# Mutating a minibinder against holo-ACP synthase

The target was holo-ACP synthase from *Cyclobacterium xiamenense*.

Target sequence: MIGTDIEEIRRIERIGRDKPNLLRRLFFPEEWAHALTKPNPWQTLTGIWCAKEAVWKACSNRAKFGVRDVCIRHRPSGRPEVWIAGLDWSEGIEVSISHTAKYAVAVALGLTA

Starting binder sequence: MSEEEKEALEELEFLVELYEAIIKGMIEEVEAGEEEGSKEAAIKAIKDKTRALKVHESQLKEFLKKNQ

A model of the two together, with the target as the first chain:
């Protein structure tokens, strides 16, 4: 019901530089497009990855899905929203993302059982 | 194997690769004494990521078995 994740931004950036096809496959097109509009795309991508993992940790006991099935959408306000491919109940999942210069963190809360 | 199944396989393989790369980097930091916070906390973080890796590795193995 609650999931959390923290990642070092530098580590995710290094992986993406070393394995660019990996980065391209992990994010939905809209997640990638959103990150590219931000001043620090690696910070934003790391935050999205943290959110995907947090959601997976919070909700994987209730249904089969993988971390890569989680899509983090952003409202015009910048507020993150969760959608899970193949599932129609993701509306009850909340997520919050925060960053420092070195780390991104996310918390996810599954509000329905 | 269908095109959709090939894409799912590739995505599982890439996800496993990502977890392996993250864990490798975390281990290298601990071995170099460069971890943030305590070494105990860093080792716990590595164990948590390894648990996630093993779940995804199991998913990959099940996928390959079903699509022989």
């Amino acid at each position: 019901m609650i999931g959390t994740d923290i990642e070092e931004i530098r580590r995710i950036e290094r992986i993406g530089r070393d394995k660019p096809n990996l980065l391209r496959r992990l994010f939905f097109p809209e997640e990638w497009a959103h990150a590219l509009t931000k001043p620090n795309p690696w910070q934003t991508l790391t935050g999205i990855w943290c959110a995907k993992e947090a959601v997976w940790k919070a909700c994987s006991n209730r249904a089969k899905f993988g971390v890569r099935d989680v899509c983090i959408r952003h409202r015009p306000s910048g507020r993150p929203e969760v959608w899970i491919a193949g599932l129609d109940w993701s509306e009850g999942i909340e997520v919050s993302i925060s960053h420092t210069a070195k780390y991104a963190v996310a918390v996810a809360l599954g509000l329905t059982a | 194997m269908s095109e959709e199944e090939k894409e799912a396989l590739e995505e599982l393989e890439f996800l496993v690769e990502l977890y392996e790369a993250i864990i490798k980097g975390m281990i290298e930091e601990v071995e170099a004494g460069e971890e943030e916070g305590s070494k105990e906390a860093a080792i716990k973080a590595i164990k948590d990521k390894t648990r996630a890796l093993k779940v995804h590795e199991s998913q990959l193995k099940e996928f390959l078995k079903k699509n022989q």

All structures and outcomes here were computed rather than measured, with each effect judged by comparing predicted interfaces.

## Step 1: Phenylalanine in place of His56

The call for phenylalanine in place of His56 was that predicted binding went down. His56, on the binder's second helix, had rested against the target's Trp56. Phenylalanine kept a flat ring but gave up the polar nitrogens, which may have mattered. The mutant could not be placed reliably on the target, so the cause remained unclear, and His56 stayed.

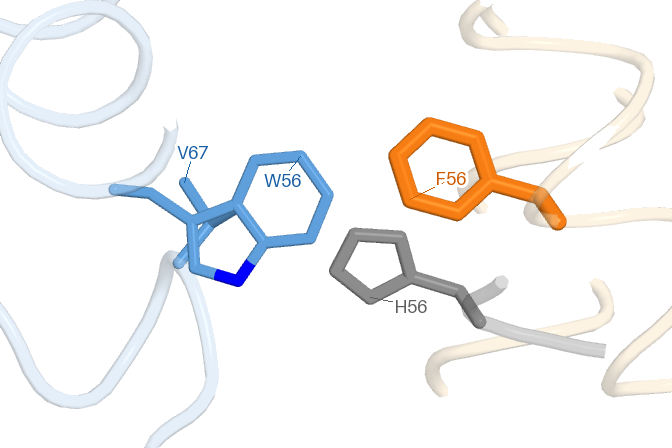
Phenylalanine in place of His56, with the old side chain in gray, the new one in orange and the target's Trp56 and Val67 in blue. Dashes in these pictures mark polar contacts in a single prediction; the text goes by what most predictions agree on, which may be fewer bonds.

## Step 2: Histidine in place of Leu15

With histidine in place of Leu15, modelled binding was better than that of the starting design. Leu15, on the binder's first helix, had packed against the target's Leu26, Trp49 and Arg68. Histidine lay instead against the target's Gly66 and Val67 and hydrogen-bonded to the backbone of Val67 and Arg68. Exposed backbone offers polar partners that a leucine side chain cannot satisfy, which probably explained the gain. His15 was carried forward.

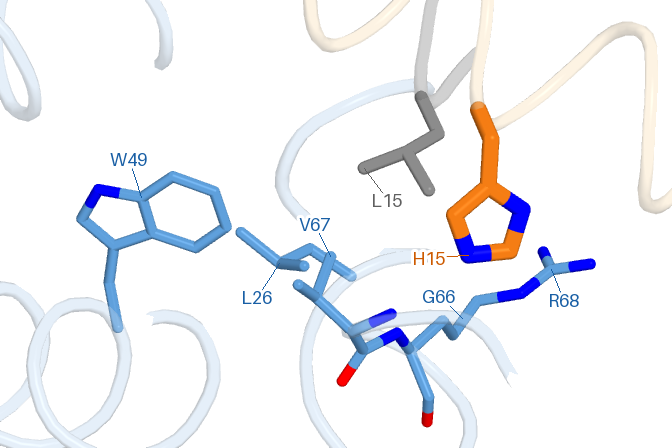
Histidine in place of Leu15, with the target's Leu26, Trp49, Gly66, Val67 and Arg68.

## Step 3: Tyrosine in place of Glu29

The complex with tyrosine in place of Glu29 was predicted to be far looser than with the best design so far. Glu29, on the binder's first helix, had formed salt bridges with the target's Arg11 and Arg14, despite lying near the target's Glu8. No dependable binding mode emerged for the mutant. A bulky neutral ring presumably suited this arginine-rich patch poorly, and Glu29 was retained.

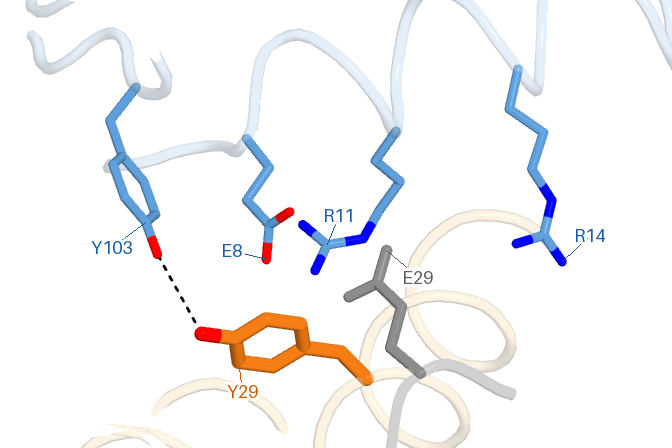
Tyrosine in place of Glu29, with the target's Glu8, Arg11, Arg14 and Tyr103.

## Step 4: Arginine in place of Gln59

As a result of arginine in place of Gln59, the binder gained predicted affinity. The glutamine, on the second helix, had made no consistent contact with the target. Arginine reached a target loop and hydrogen-bonded to the backbone of Ala63 and Phe65, plausibly because it is longer and a good donor to carbonyl oxygens. Elsewhere, the binder's Glu36 picked up a salt bridge with the target's Arg10. Arg59 was kept.

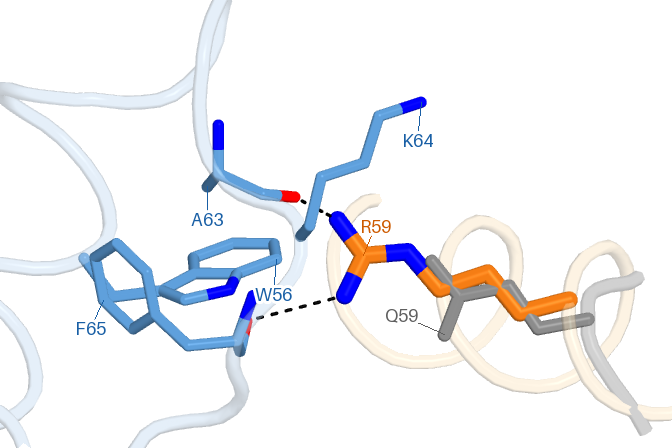
Arginine in place of Gln59, with the target's Trp56, Ala63, Lys64 and Phe65.

## Step 5: Tyrosine in place of Ala52

Tyrosine in place of Ala52 was a loss for computed binding. Alanine, on the second helix, had sat against the target's Trp56, and tyrosine touched both that residue and neighbouring Lys57. However, the binder's Tyr19 left the target's Trp49, and the binder's Glu36 lost its bridge to the target's Arg10. The larger ring may have nudged the binder out of position, so Ala52 stayed.

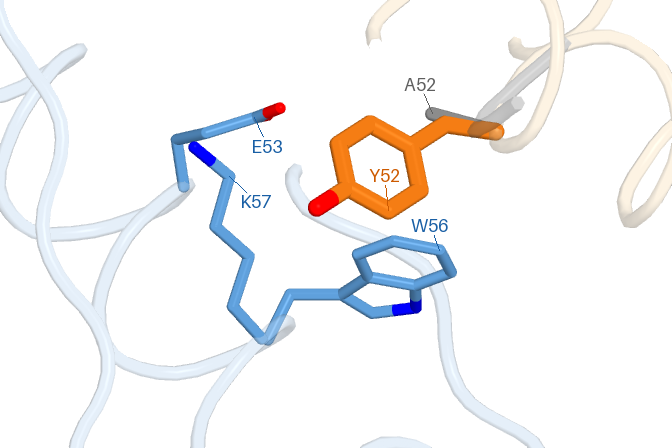
Tyrosine in place of Ala52, with the target's Glu53, Trp56 and Lys57.

## Step 6: Serine in place of Lys49

The expected affinity with serine in place of Lys49 trailed far behind that of the best design so far. From the second helix, the lysine had formed salt bridges with the target's Asp5, Glu7 and Glu53. Serine has neither the reach nor the charge to engage that acidic cluster, a likely reason why the mutant found no convincing position on the target. Lys49 remained.

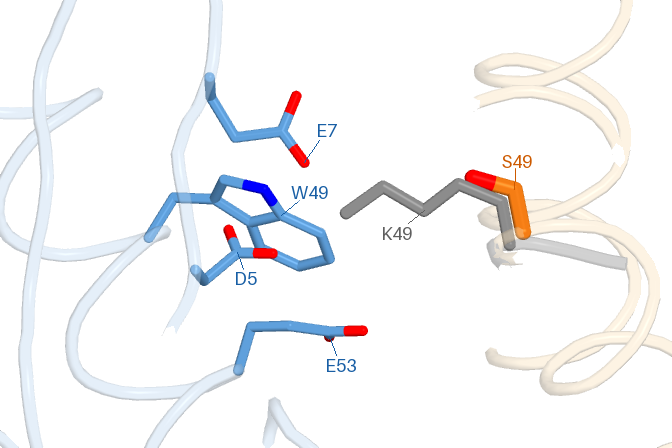
Serine in place of Lys49, with the target's Asp5, Glu7, Trp49 and Glu53.

## Step 7: Leucine in place of His15

For leucine in place of His15, the call was that predicted binding fell sharply. The restored leucine only grazed the target's Val67, without histidine's packing on Gly66 or its backbone hydrogen bonds. The salt bridge from the binder's Glu11 to the target's Arg68 also disappeared. This reversal supported the idea that polar contacts anchored this part of the first helix, and His15 was retained.

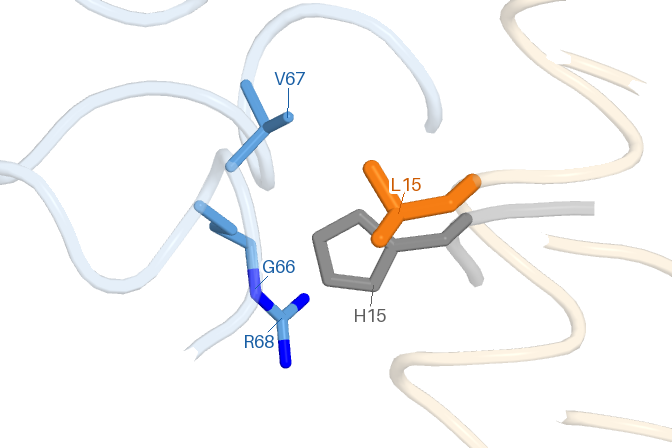
Leucine in place of His15, with the target's Gly66, Val67 and Arg68.

## Step 8: Leucine in place of Glu11 and tyrosine in place of Phe14

With leucine in place of Glu11 and tyrosine in place of Phe14, modelled binding was worse than that of the best design so far. On the first helix, Leu11 traded a salt bridge with the target's Arg68 for packing against Arg25 and Arg68. Tyr14 kept phenylalanine's contacts with the target's Leu22, Arg25 and Leu26 but lost Arg68. The binder's His15 also lost its backbone hydrogen bonds. This step alone could not apportion the blame, and both mutations were dropped.

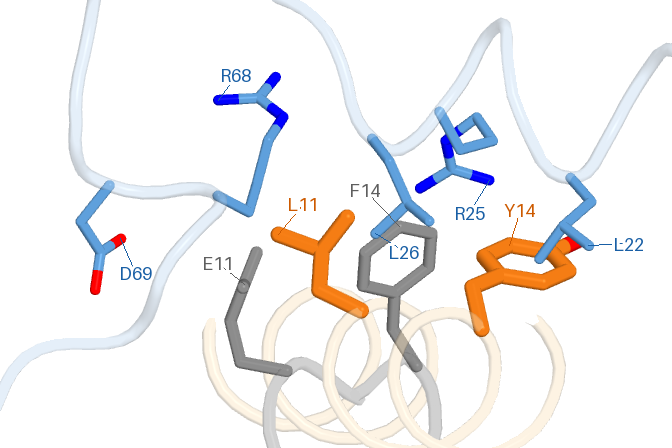
Leucine in place of Glu11 and tyrosine in place of Phe14, with the target's Leu22, Arg25, Leu26, Arg68 and Asp69.

## Step 9: Tyrosine in place of Phe14

The complex with only tyrosine in place of Phe14 was predicted to be far looser than with the best design so far. Again the ring lost the target's Arg68, and the binder's His15 let go of the backbone, now contacting the target's Trp49 and Glu53. An added hydroxyl was apparently enough to dislodge the neighbouring anchor. Leu11 may therefore have softened the loss in the previous step. Phe14 stayed.

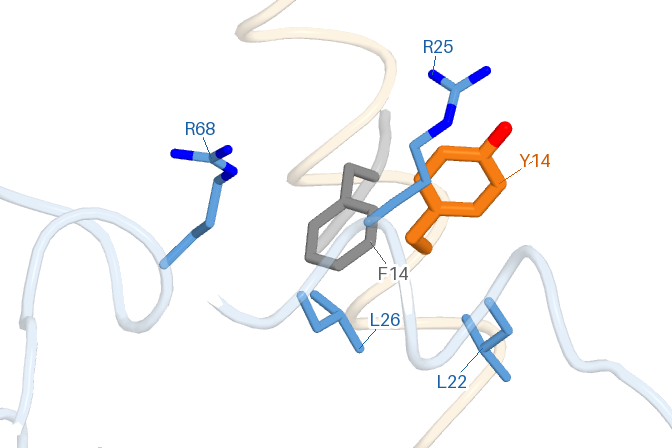
Tyrosine in place of Phe14, with the target's Leu22, Arg25, Leu26 and Arg68.

## Step 10: Isoleucine in place of Met26 and leucine in place of Glu36

As a result of isoleucine in place of Met26 and leucine in place of Glu36, computed affinity rose. Ile26, on the first helix, lay against the target's Arg11 as methionine had. In the binder's loop, Glu36 had bridged to the target's Arg10 and Lys102 but sat near the like-charged Glu8. Leucine packed against these same residues, and the binder's Glu29 took up a bridge to the target's Arg10. Relief of repulsion may have helped, though neither mutation was tested alone. Both were carried forward.

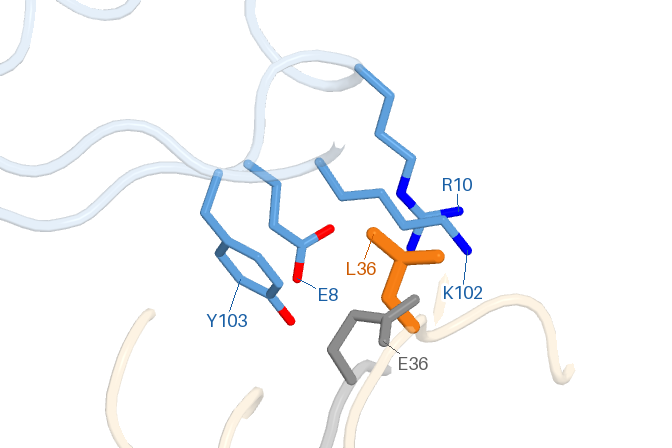
Leucine in place of Glu36, with the target's Glu8, Arg10, Lys102 and Tyr103.

## Step 11: Tyrosine in place of His15 and tryptophan in place of Gly37

Tyrosine in place of His15, together with tryptophan in place of Gly37, was a loss for predicted binding. Tyr15 preserved the hydrogen bonds to the target's Val67 and Arg68 backbone. Trp37, in the binder's loop, lay against the target's Ile6 and Tyr103, where glycine had only brushed Tyr103. The cost may have come elsewhere: the binder's Leu18 lost the target's Leu26, while the binder's Glu29 and Leu36 lost their respective salt bridge and packing with the target's Arg10. The mutations' effects could not be separated, and neither was kept.

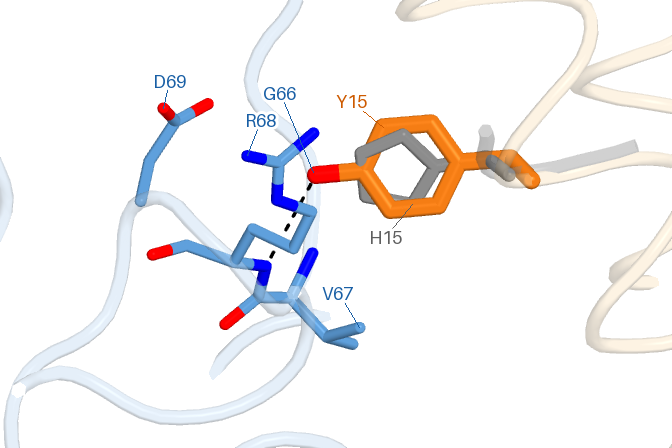
Tyrosine in place of His15, with the target's Gly66, Val67, Arg68 and Asp69.

## Step 12: Methionine in place of His15

The modelled affinity conferred by methionine in place of His15 trailed that of the best design so far. Methionine touched the target's Val67 but made none of histidine's backbone hydrogen bonds, and the binder's Ile22 and Ala52 lost the target's Trp49 and Trp56, respectively. As with leucine, hydrophobic contact seemed an inadequate substitute, and His15 stayed.

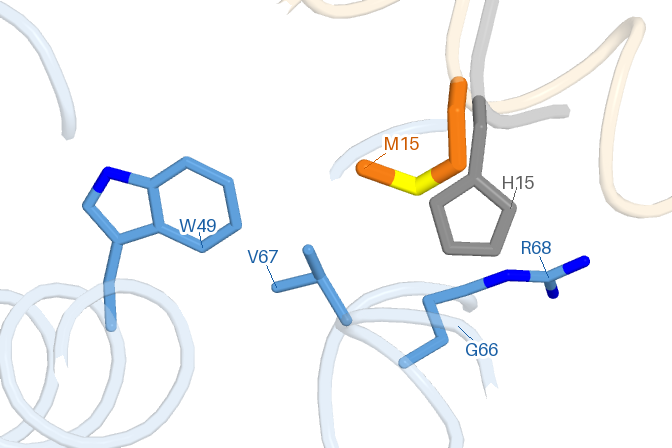
Methionine in place of His15, with the target's Trp49, Gly66, Val67 and Arg68.

## Step 13: Asparagine in place of Glu29 and glutamate in place of Leu36

The call for asparagine in place of Glu29 and glutamate in place of Leu36 was that predicted binding stayed about flat. Asn29 exchanged salt bridges with the target's Arg10, Arg11 and Arg14 for a hydrogen bond to Arg14. Meanwhile the restored Glu36 bridged to the target's Arg10 and Lys102, and the binder's Glu35 paired with the target's Arg11. These loop acids may have compensated for the charge removed from the helix. The pair was not adopted.

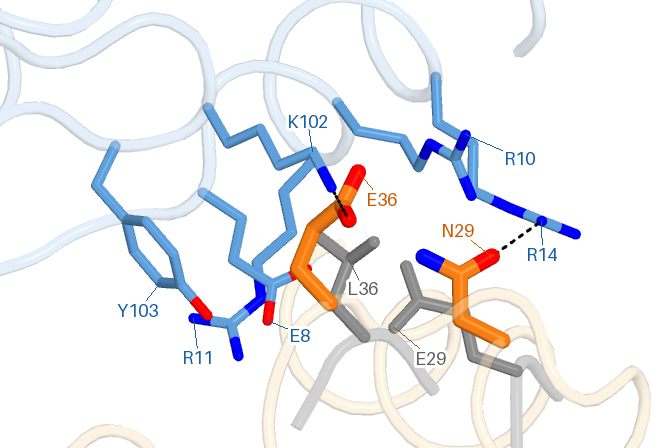
Asparagine in place of Glu29 and glutamate in place of Leu36, with the target's Glu8, Arg10, Arg11, Arg14, Lys102 and Tyr103.

## Step 14: Aspartate in place of Glu34

With aspartate in place of Glu34, expected binding was on par with that of the best design so far. This loop position kept its backbone hydrogen bond with the target's Arg10 and added a salt bridge to it. The bridge perhaps added little because the binder's Glu29 already paired with that arginine. Glu34 remained.

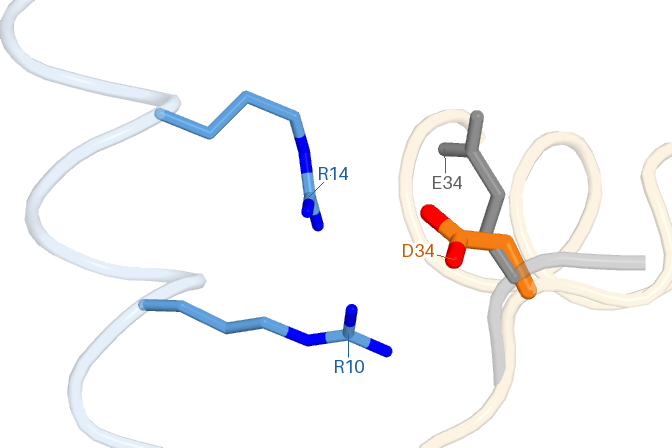
Aspartate in place of Glu34, with the target's Arg10 and Arg14.

## Step 15: Lysine in place of Glu29 and serine in place of His56

The complex with lysine in place of Glu29 and serine in place of His56 was predicted to be far looser than with the best design so far. Its arrangement was too uncertain to read contacts from. Lysine would have brought positive charge to the target's Arg10, Arg11 and Arg14, while serine removed a ring that had lightly touched the target's Trp56, Phe65 and Gly66. Repulsion was a plausible cause, but the serine could have contributed. Both mutations were discarded.

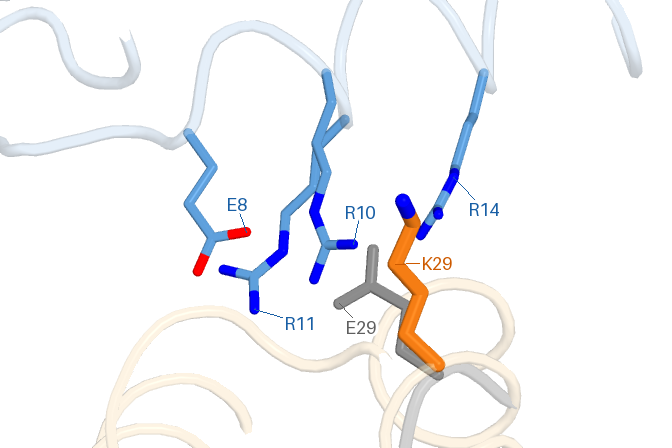
Lysine in place of Glu29, laid onto the earlier design's pose, with the target's Glu8, Arg10, Arg11 and Arg14.

## Step 16: Phenylalanine in place of Ile22

As a result of phenylalanine in place of Ile22, the binder gained predicted affinity. From the first helix, isoleucine had contacted the target's Ile15 and Trp49. Phenylalanine kept these and reached the target's Glu7 and Ile12, probably filling a largely hydrophobic hollow more completely. The gain came even though the binder's Lys49 lost its bridges to the target's Asp5 and Glu53, retaining the one to Glu7. Phe22 was kept.

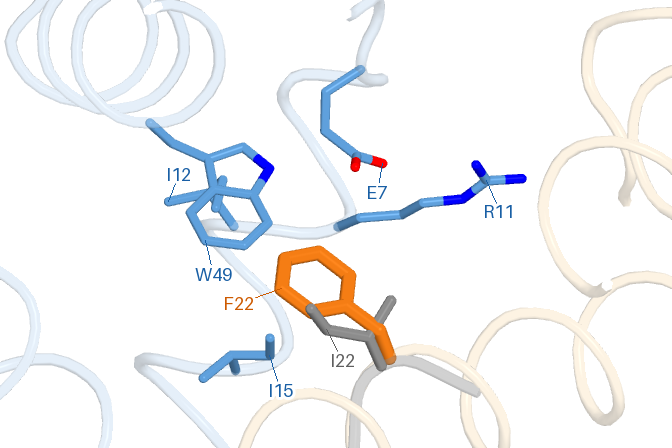
Phenylalanine in place of Ile22, with the target's Glu7, Arg11, Ile12, Ile15 and Trp49.

## The resulting design

The best design overall carried His15, Phe22, Ile26, Leu36 and Arg59. It was predicted to bind far better than the starting design, and its interface was modelled with confidence.

Final binder sequence: MSEEEKEALEELEFHVELYEAFIKGIIEEVEAGEELGSKEAAIKAIKDKTRALKVHESRLKEFLKKNQ

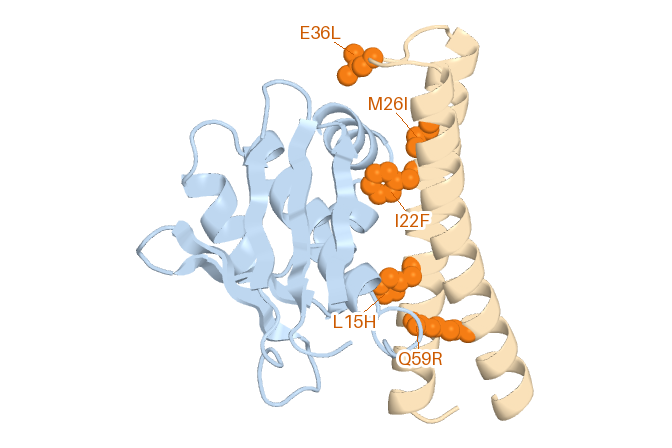
The whole final complex, with the target in pale blue, the binder in pale orange and the side chains that differ from the start as orange spheres.

## What this target wants from a binder

On the binder's first helix, the predictions favored phenylalanine at position 14 against the target's Leu22 and Leu26, and at position 22 against its Ile12, Ile15 and Trp49. Between them, they favored histidine at position 15, hydrogen-bonded to the target's Val67 and Arg68 backbone. The target's Arg10, Arg11 and Arg14 were well served by glutamate at binder position 29, although asparagine was tolerated when Glu36 returned. The binder's Ile26 and Leu36 were favored as a pair.

On the second helix, the predictions favored lysine at position 49 facing the target's acidic cluster, a small alanine at 52 and histidine at 56 beside the target's Trp56, and arginine at 59 to reach the backbone of the target's Ala63 and Phe65.

They disfavored tyrosine at binder positions 14, 29 and 52, leucine or methionine at 15, serine at 49, phenylalanine at 56, and probably positive charge at 29. Added bulk tended to be a poor trade when it displaced the binder's hydrogen bonds to the target's backbone or its contacts with the target's Arg10.